Design review: a nanobody against a bacteriocin immunity protein

This site on a bacteriocin immunity protein is a mostly helical surface where hydrophobic side chains lie among acidic and basic ones. A binder has to cover the nonpolar parts while compensating any charged group that it takes out of water. All structures and binding outcomes described here are computed predictions, not measurements.

Target sequence: MKKTEEINQIIVELYDLILNKEVKERERVSLIEAKNKLEKQEYFPRVMKDLEYQLRPLAIKSQLTPPVAAFYLKISTIGRFEQELGRGLASTPIAFGPFFQ

Starting nanobody (VHH) sequence: EVQLVESGGGVVQPGGSLRLSCAASGFTFRLSGMYWYRQAAGIERELIASIKTSGNTDYVDSVKGRFTISRDNSENTMYLQMNSLRAEDTGLYYCAARTLDPLNRLVDYWGQGTLVTVSS

Folding the sequences together gives this model.
């Protein structure tokens, strides 16, 4: 399914960030936690929202390592989709156009 | 137990070609970054090529266009195709891996190296 392929791609991206020596240890810890949750098949939008929240203090101060900063921008829209889905409106699906769903 | 076993080194004339292989075991190869390093006598080991989990590659300028790194995740093997070899390419070539161990710690593993000699 399309969602499964997106999740697998995010896991690959997380590994590339985690294994990059230039990534700060504060960033790496959060990325590893998100990777572990996705590998346990936890709810994808929730995992991405939690990761965005953990990275936000560095993002606000422009202190994210460049590749993590690029990844942060990507995942921030996923967190907004989780909020919409969390309202329990199953009859009104949310879509990102060609990116999500 | 982790193992990285290089092969394919040898003696070759300038302008020649060699293909190095690195067979890996004891860790999750497909989720690891893989690297070739080179060490000439009396010089520090230098990174020359890398291939990420995504398949993305990077090279130092001195080998761009002549060397190609590749990986086969189904065979747990990384390769280095070396073309247009020069005397300055002589040295020990090391396979290296960066991965997470079972405790999610970042670890590097190293092979023992294979010797490449480009005779003038």
């Amino acid at each position: 399914m399309k969602k499964t392929e997106e999740i697998n791609q995010i896991i690959v991206e997380l590994y590339d960030l985690i294994l990059n020596k230039e990534v700060k240890e504060r960033e790496r810890v959060s990325l590893i936690e998100a990777k572990n949750k996705l590998e346990k098949q936890e709810y994808f939008p929730r995992v991405m929202k939690d990761l965005e929240y953990q990275l936000r203090p560095l993002a606000i101060k422009s202190q994210l390592t460049p590749p993590v900063a690029a990844f942060y921008l990507k995942i921030s829209t996923i967190g907004r989709f989780e909020q919409e889905l969390g309202r329990g409106l199953a009859s009104t699906p949310i879509a990102f156009g060609p990116f999500f769903q | 137990e982790v193992q990285l076993v290089e092969s394919g080194g040898g003696v070759v004339q300038p302008g020649g070609s060699l293909r190095l292989s690195c067979a890996a075991s004891g860790f999750t190869f497909r989720l690891s970054g893989m690297y070739w390093y080179r060490q000439a006598a009396g010089i520090e080991r230098e990174l020359i090529a890398s291939i990420k989990t995504s398949g993305n590659t990077d090279y130092v300028d001195s080998v761009k266009g002549r060397f190609t790194i590749s990986r086969d995740n189904s065979e747990n093997t990384m390769y280095l195709q070396m073309n247009s070899l020069r005397a300055e390419d002589t040295g020990l070539y090391y396979c290296a891996a960066r991965t997470l161990d079972p405790l999610n710690r970042l670890v590097d593993y190293w092979g023992q190296g294979t010797l490449v000699t480009v005779s003038s």

Numbering runs sequentially along each chain and follows no antibody scheme. In the starting design, CDR1 rests against target Tyr15 and CDR2 hydrogen-bonds to target Asp16. CDR3 covers the target's Ile18, Leu19 and Ile32 and reaches its basic residues Lys21, Arg28 and Lys35. Each variant is built on and compared with the reference, meaning the best design so far.

Variant 1. CDR1 takes asparagine in place of Leu31, which lies against target Tyr15, and alanine in place of Gly33, which grazes target Leu19. The variant ranks higher and becomes the reference. Asn31 keeps the contact with Tyr15 and adds a hydrogen bond, while Ala33 still only grazes Leu19. Binder Thr53 also gains contact with Tyr15, and binder Leu100 and Asn104 lose theirs with target Lys35. The new hydrogen bond or a backbone stiffened by alanine could be responsible, but this variant cannot separate them.

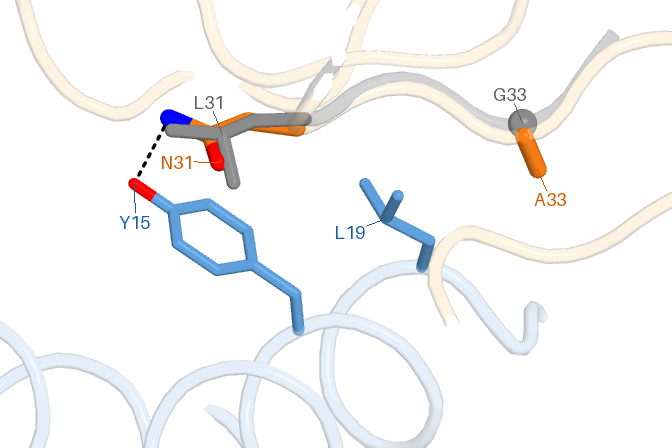
Asparagine in place of Leu31 and alanine in place of Gly33 near target Tyr15 and Leu19, with old side chains gray, new ones orange and target residues blue. The close-ups each come from a single predicted structure, whose polar contacts are dashed; only those that persist from model to model count as bonds in the text.

Variant 2. Lysine goes in place of Ser32, a CDR1 residue in marginal contact with target Leu19. The result is expected to be a far weaker binder, so serine stays. Lys32 makes equally little contact, and binder Thr53 loses a hydrogen bond to the backbone of target Val12. These changes hardly explain so large a drop, though a long, charged side chain may disturb the loop.

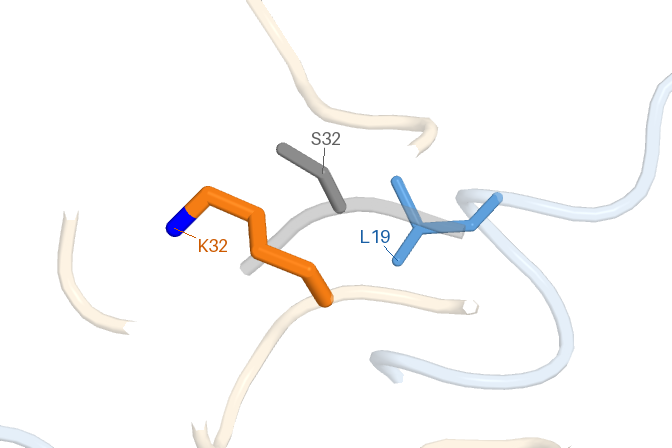
Lysine in place of Ser32, shown with target Leu19.

Variant 3. In CDR3, aspartate stands in place of Asn104, which rests on target Ile32. This design ranks higher and is the new reference. Asp104 stays on Ile32 and adds a salt bridge to target Lys35 and a hydrogen bond to target Asn36. The two side chains are nearly the same shape, so the gain probably comes from placing a negative charge beside these partners.

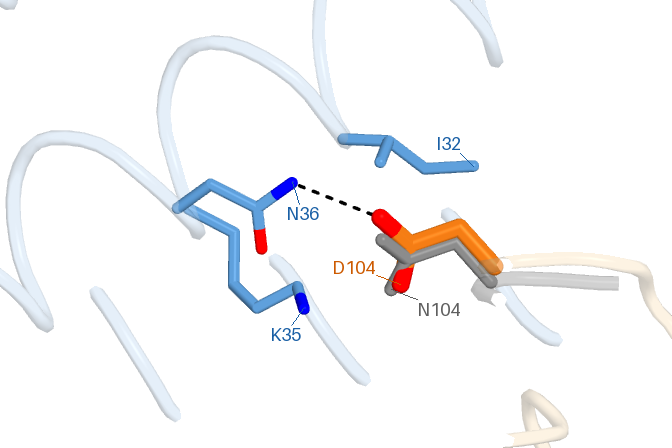
Aspartate in place of Asn104, with target Ile32, Lys35 and Asn36.

Variant 4. CDR2 receives asparagine in place of Thr53. The threonine lies against target Tyr15, hydrogen-bonds to the backbone of target Val12, and bonds to target Asp16 through both backbone and side chain. The ranking is about the same, and the reference stands. Asn53 keeps only the Tyr15 contact and the backbone bond to Asp16, and binder Asp104 loses its salt bridge. The threonine hydroxyl's bonds therefore seem to bring little net benefit.

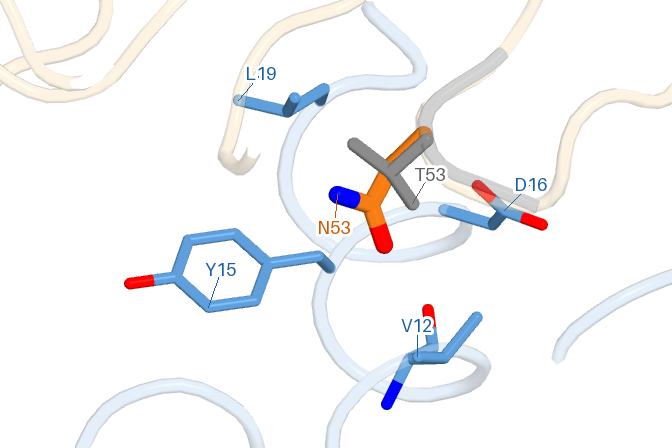
Asparagine in place of Thr53, with target Val12, Tyr15, Asp16 and Leu19.

Variant 5. The substitution is valine in place of Thr53, exchanging hydroxyl for methyl in the residue that meets target Val12, Tyr15 and Asp16. Expected to be a stronger binder, this variant takes over as the reference. Val53 nestles against Val12 and Tyr15 and keeps the backbone bond to Asp16. Better nonpolar burial probably outweighs the losses, which include binder Asp104's salt bridge and binder Leu106's contact with target Arg28.

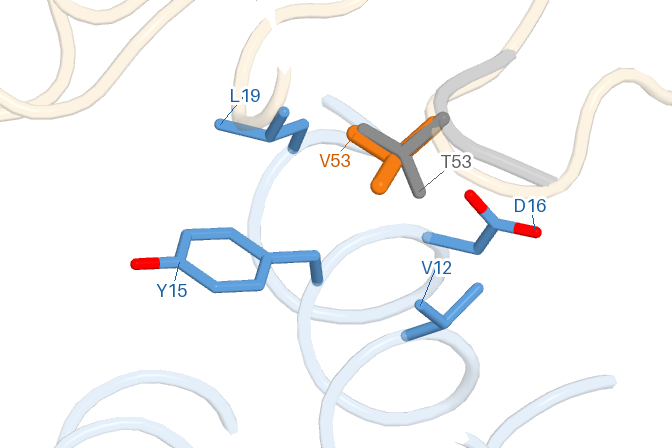
Valine in place of Thr53, with target Val12, Tyr15, Asp16 and Leu19.

Variant 6. Threonine in place of Ser32 is paired with asparagine in place of Arg98. Ser32 only skims target Leu19. Arg98, in CDR3, hydrogen-bonds to the Leu19 backbone and lies against both Leu19 and target Lys21, close to the lysine's positive charge. The pair ranks far lower and is dropped. No reliable bound arrangement is predicted, so there are no new contacts to interpret, and neither substitution can be blamed alone.

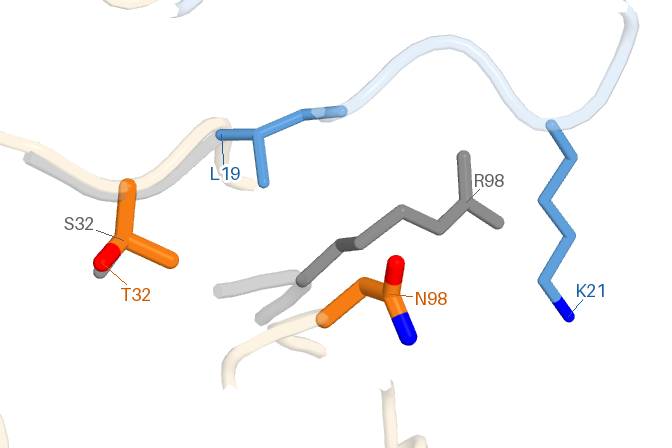
Threonine in place of Ser32 and asparagine in place of Arg98, overlaid on the reference pose near target Leu19 and Lys21.

Variant 7. CDR3 takes valine in place of Leu100, which sits against target Ile18 and Ile32. Predicted binding is essentially unchanged, and leucine is retained. The shorter Val100 scarcely reaches target Ile18 and Leu19, while binder Ala33 settles onto Leu19. That contact may compensate, or the leucine's extra reach may matter little.

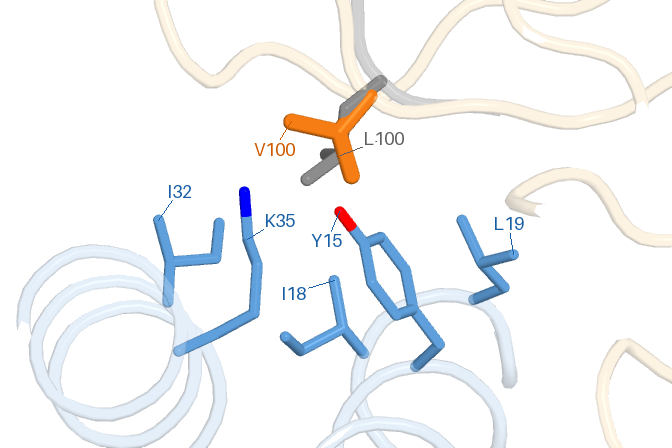
Valine in place of Leu100, with target Tyr15, Ile18, Leu19, Ile32 and Lys35.

Variant 8. Lysine in place of Arg98 keeps a positive charge at the position that touches target Leu19 and Lys21. It ranks about level with the reference and is not adopted. Lys98 touches only Leu19, without the backbone hydrogen bond. Binder Asp108 loses its salt bridge to Lys21, while binder Leu106 regains target Arg28. Neither lost polar interaction appears essential.

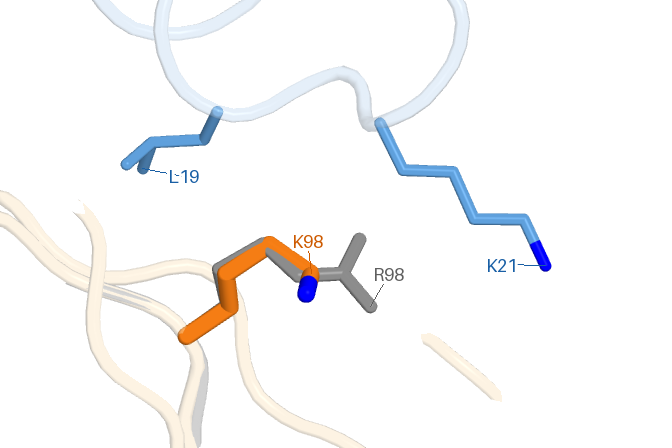
Lysine in place of Arg98, beside target Leu19 and Lys21.

Variant 9. Phenylalanine goes in place of Asn31, the CDR1 residue that touches and hydrogen-bonds to target Tyr15. The ranking hardly moves, so asparagine stays. Phe31 lies against Tyr15 without the hydrogen bond, and binder Arg98's bond to target Leu19 and binder Asp108's salt bridge both disappear. Contact between the aromatic rings may offset these losses.

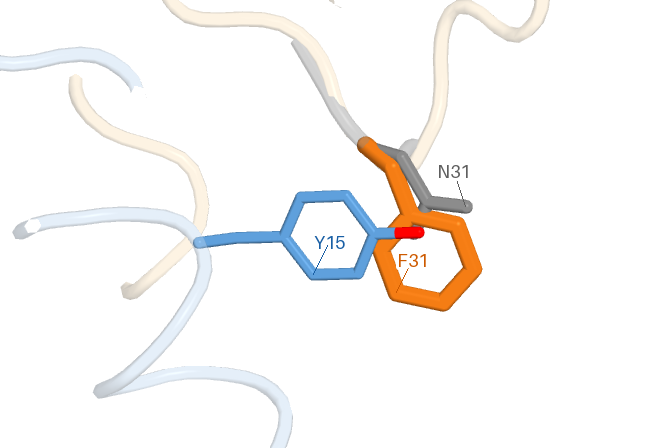
Phenylalanine in place of Asn31, beside target Tyr15.

Variant 10. Leucine in place of Arg98 removes the charge from the side chain lying along target Leu19 and Lys21. The variant is expected to bind about as well as the reference, which stands. Leu98 covers both residues and binder Ala33 closes onto Leu19, but binder Val53 loses target Val12. Relief of charge repulsion may balance the lost contact and the arginine's hydrogen bond.

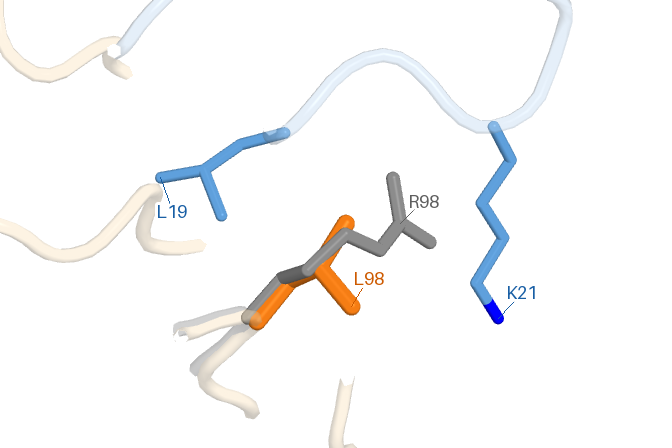
Leucine in place of Arg98, beside target Leu19 and Lys21.

Variant 11. This design combines isoleucine in place of Tyr35, a CDR1 residue at the edge of target Leu19, with tyrosine in place of Arg98, which contacts target Leu19 and Lys21. It is expected to be a much weaker binder and is set aside. The prediction yields no dependable placement on the target. Tyr35 might support the binder's own loops, but the pair alone does not show which substitution does the harm.

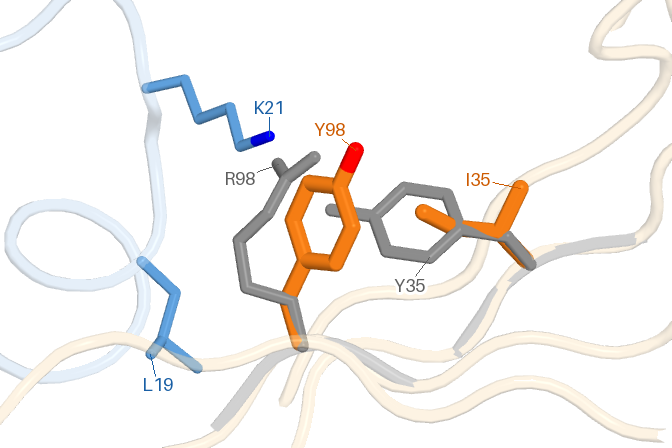
Isoleucine in place of Tyr35 and tyrosine in place of Arg98, overlaid on the reference pose near target Leu19 and Lys21.

Variant 12. CDR2 takes histidine in place of Ser54, whose backbone and hydroxyl both hydrogen-bond to target Asp16. The variant ranks lower, and serine is kept. His54 makes both kinds of bond and also presses against target Val12 and Asp16, so the contacts do not explain the decline. A bulky ring may be costly to accommodate beside the carboxylate.

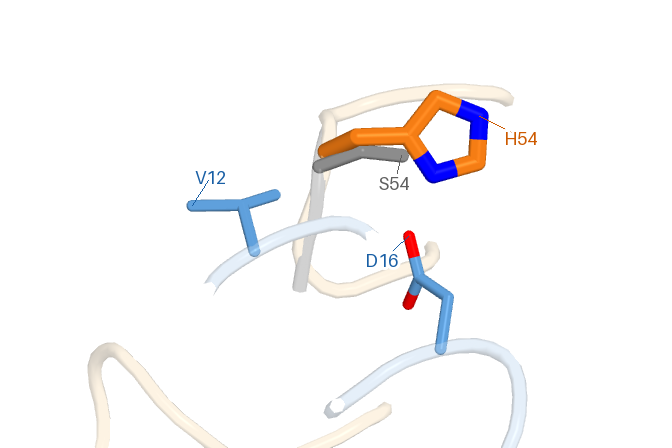
Histidine in place of Ser54, with target Val12 and Asp16.

Variant 13. Threonine in place of Asn56 in CDR2 accompanies valine in place of Leu106 in CDR3. Asn56 brushes target Asp16, and Leu106 rests on target Leu19. No clear change in rank follows, and neither is carried forward. Thr56 has no consistent target contact, while Val106 still meets Leu19. Binder Arg98 loses its hydrogen bond and its charge moves away from target Lys21, and binder Asp108's salt bridge opens. A smaller hydrophobic residue seems sufficient at position 106.

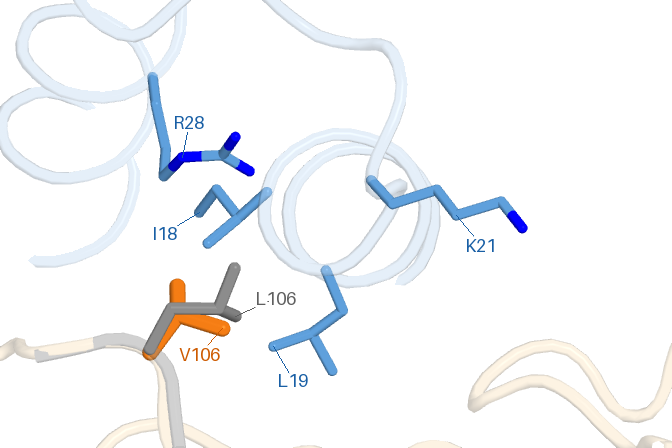
Valine in place of Leu106, with target Ile18, Leu19, Lys21 and Arg28.

Variant 14. Valine in place of Ser54 puts a branched, nonpolar side chain where the hydroxyl bonds to target Asp16. A weaker binder is expected, and the reference is unchanged. Val54 lies against target Val12 and Asp16 with only the backbone hydrogen bond, and binder Val53 also closes onto Asp16. Covering a carboxylate while removing one of its partners is probably costly. Since histidine keeps the bond and also ranks lower, size may matter too.

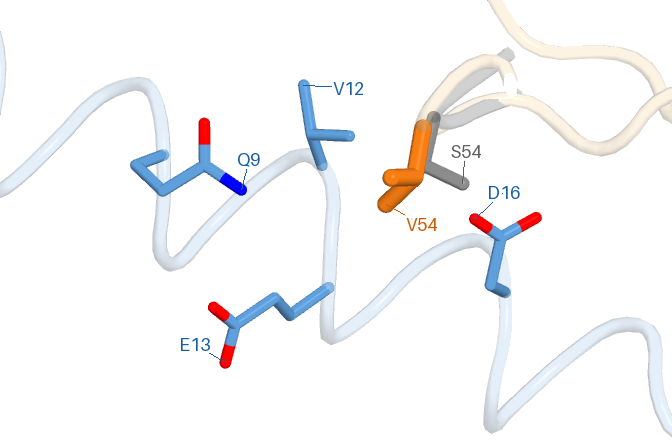
Valine in place of Ser54, with target Gln9, Val12, Glu13 and Asp16.

Variant 15. The only substitution is tyrosine in place of Arg98, the CDR3 residue against target Leu19 and Lys21. It ranks roughly alongside the reference and is not adopted. Tyr98 covers both residues, binder Ala33 meets Leu19, binder Asp104 regains its salt bridge, and binder Leu106 shifts from Leu19 to target Arg28. Because tyrosine is tolerated alone, the large drop in variant 11 probably stems from isoleucine at position 35, by itself or in combination.

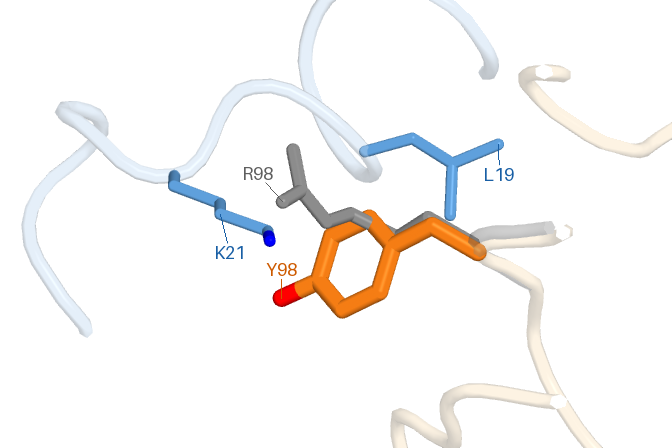
Tyrosine in place of Arg98, beside target Leu19 and Lys21.

Variant 16. Leucine in place of Asn31 restores the starting residue where asparagine touches and hydrogen-bonds to target Tyr15. Expected binding is much the same, so the reference stands. Leu31 rests on Tyr15 without the bond, and binder Asp104 recovers its salt bridge to target Lys35. This points to Ala33 as the likelier source of the gain in variant 1, although the surrounding design has changed since then.

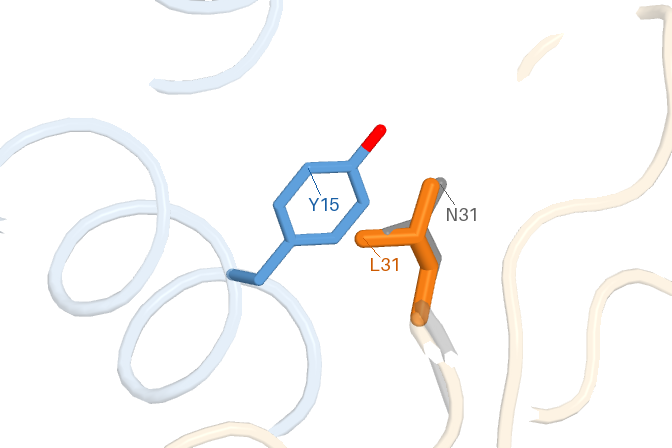
Leucine in place of Asn31, beside target Tyr15.

The best design overall is variant 5, which carries Asn31, Ala33, Val53 and Asp104. It ranks far higher than the starting design, and its interface is predicted with confidence.

Final sequence: EVQLVESGGGVVQPGGSLRLSCAASGFTFRNSAMYWYRQAAGIERELIASIKVSGNTDYVDSVKGRFTISRDNSENTMYLQMNSLRAEDTGLYYCAARTLDPLDRLVDYWGQGTLVTVSS

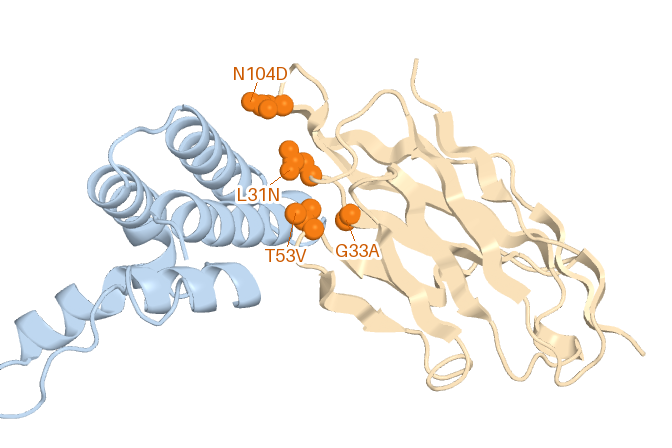
The final complex, with the target pale blue, the binder pale orange and the side chains that differ from the start as orange spheres.

The predictions favor a binder whose CDR2 pairs a compact hydrophobic side chain with a small polar one: valine at 53 against target Val12 and Tyr15, and serine at 54 against target Asp16, with both backbones bonding to that carboxylate. In CDR3 they favor aspartate at 104, beside target Ile32, Lys35 and Asn36, although its salt bridge comes and goes and is absent from the final model. Alanine at 33 is worth keeping, but is never tested alone.

Other binder positions allow more choice. Position 31 covers target Tyr15 with asparagine, leucine or phenylalanine, and position 98 covers target Leu19 with arginine, lysine, leucine or tyrosine. Leucine or valine serves at 100 and 106, and Asp108's salt bridge appears dispensable. The predictions disfavor bulkier residues at 54, lysine at 32, and the pairs Thr32 with Asn98 and Ile35 with Tyr98. Binder Ser32 and Tyr35 are best left alone: they hardly touch the target, yet every large drop involves one of them.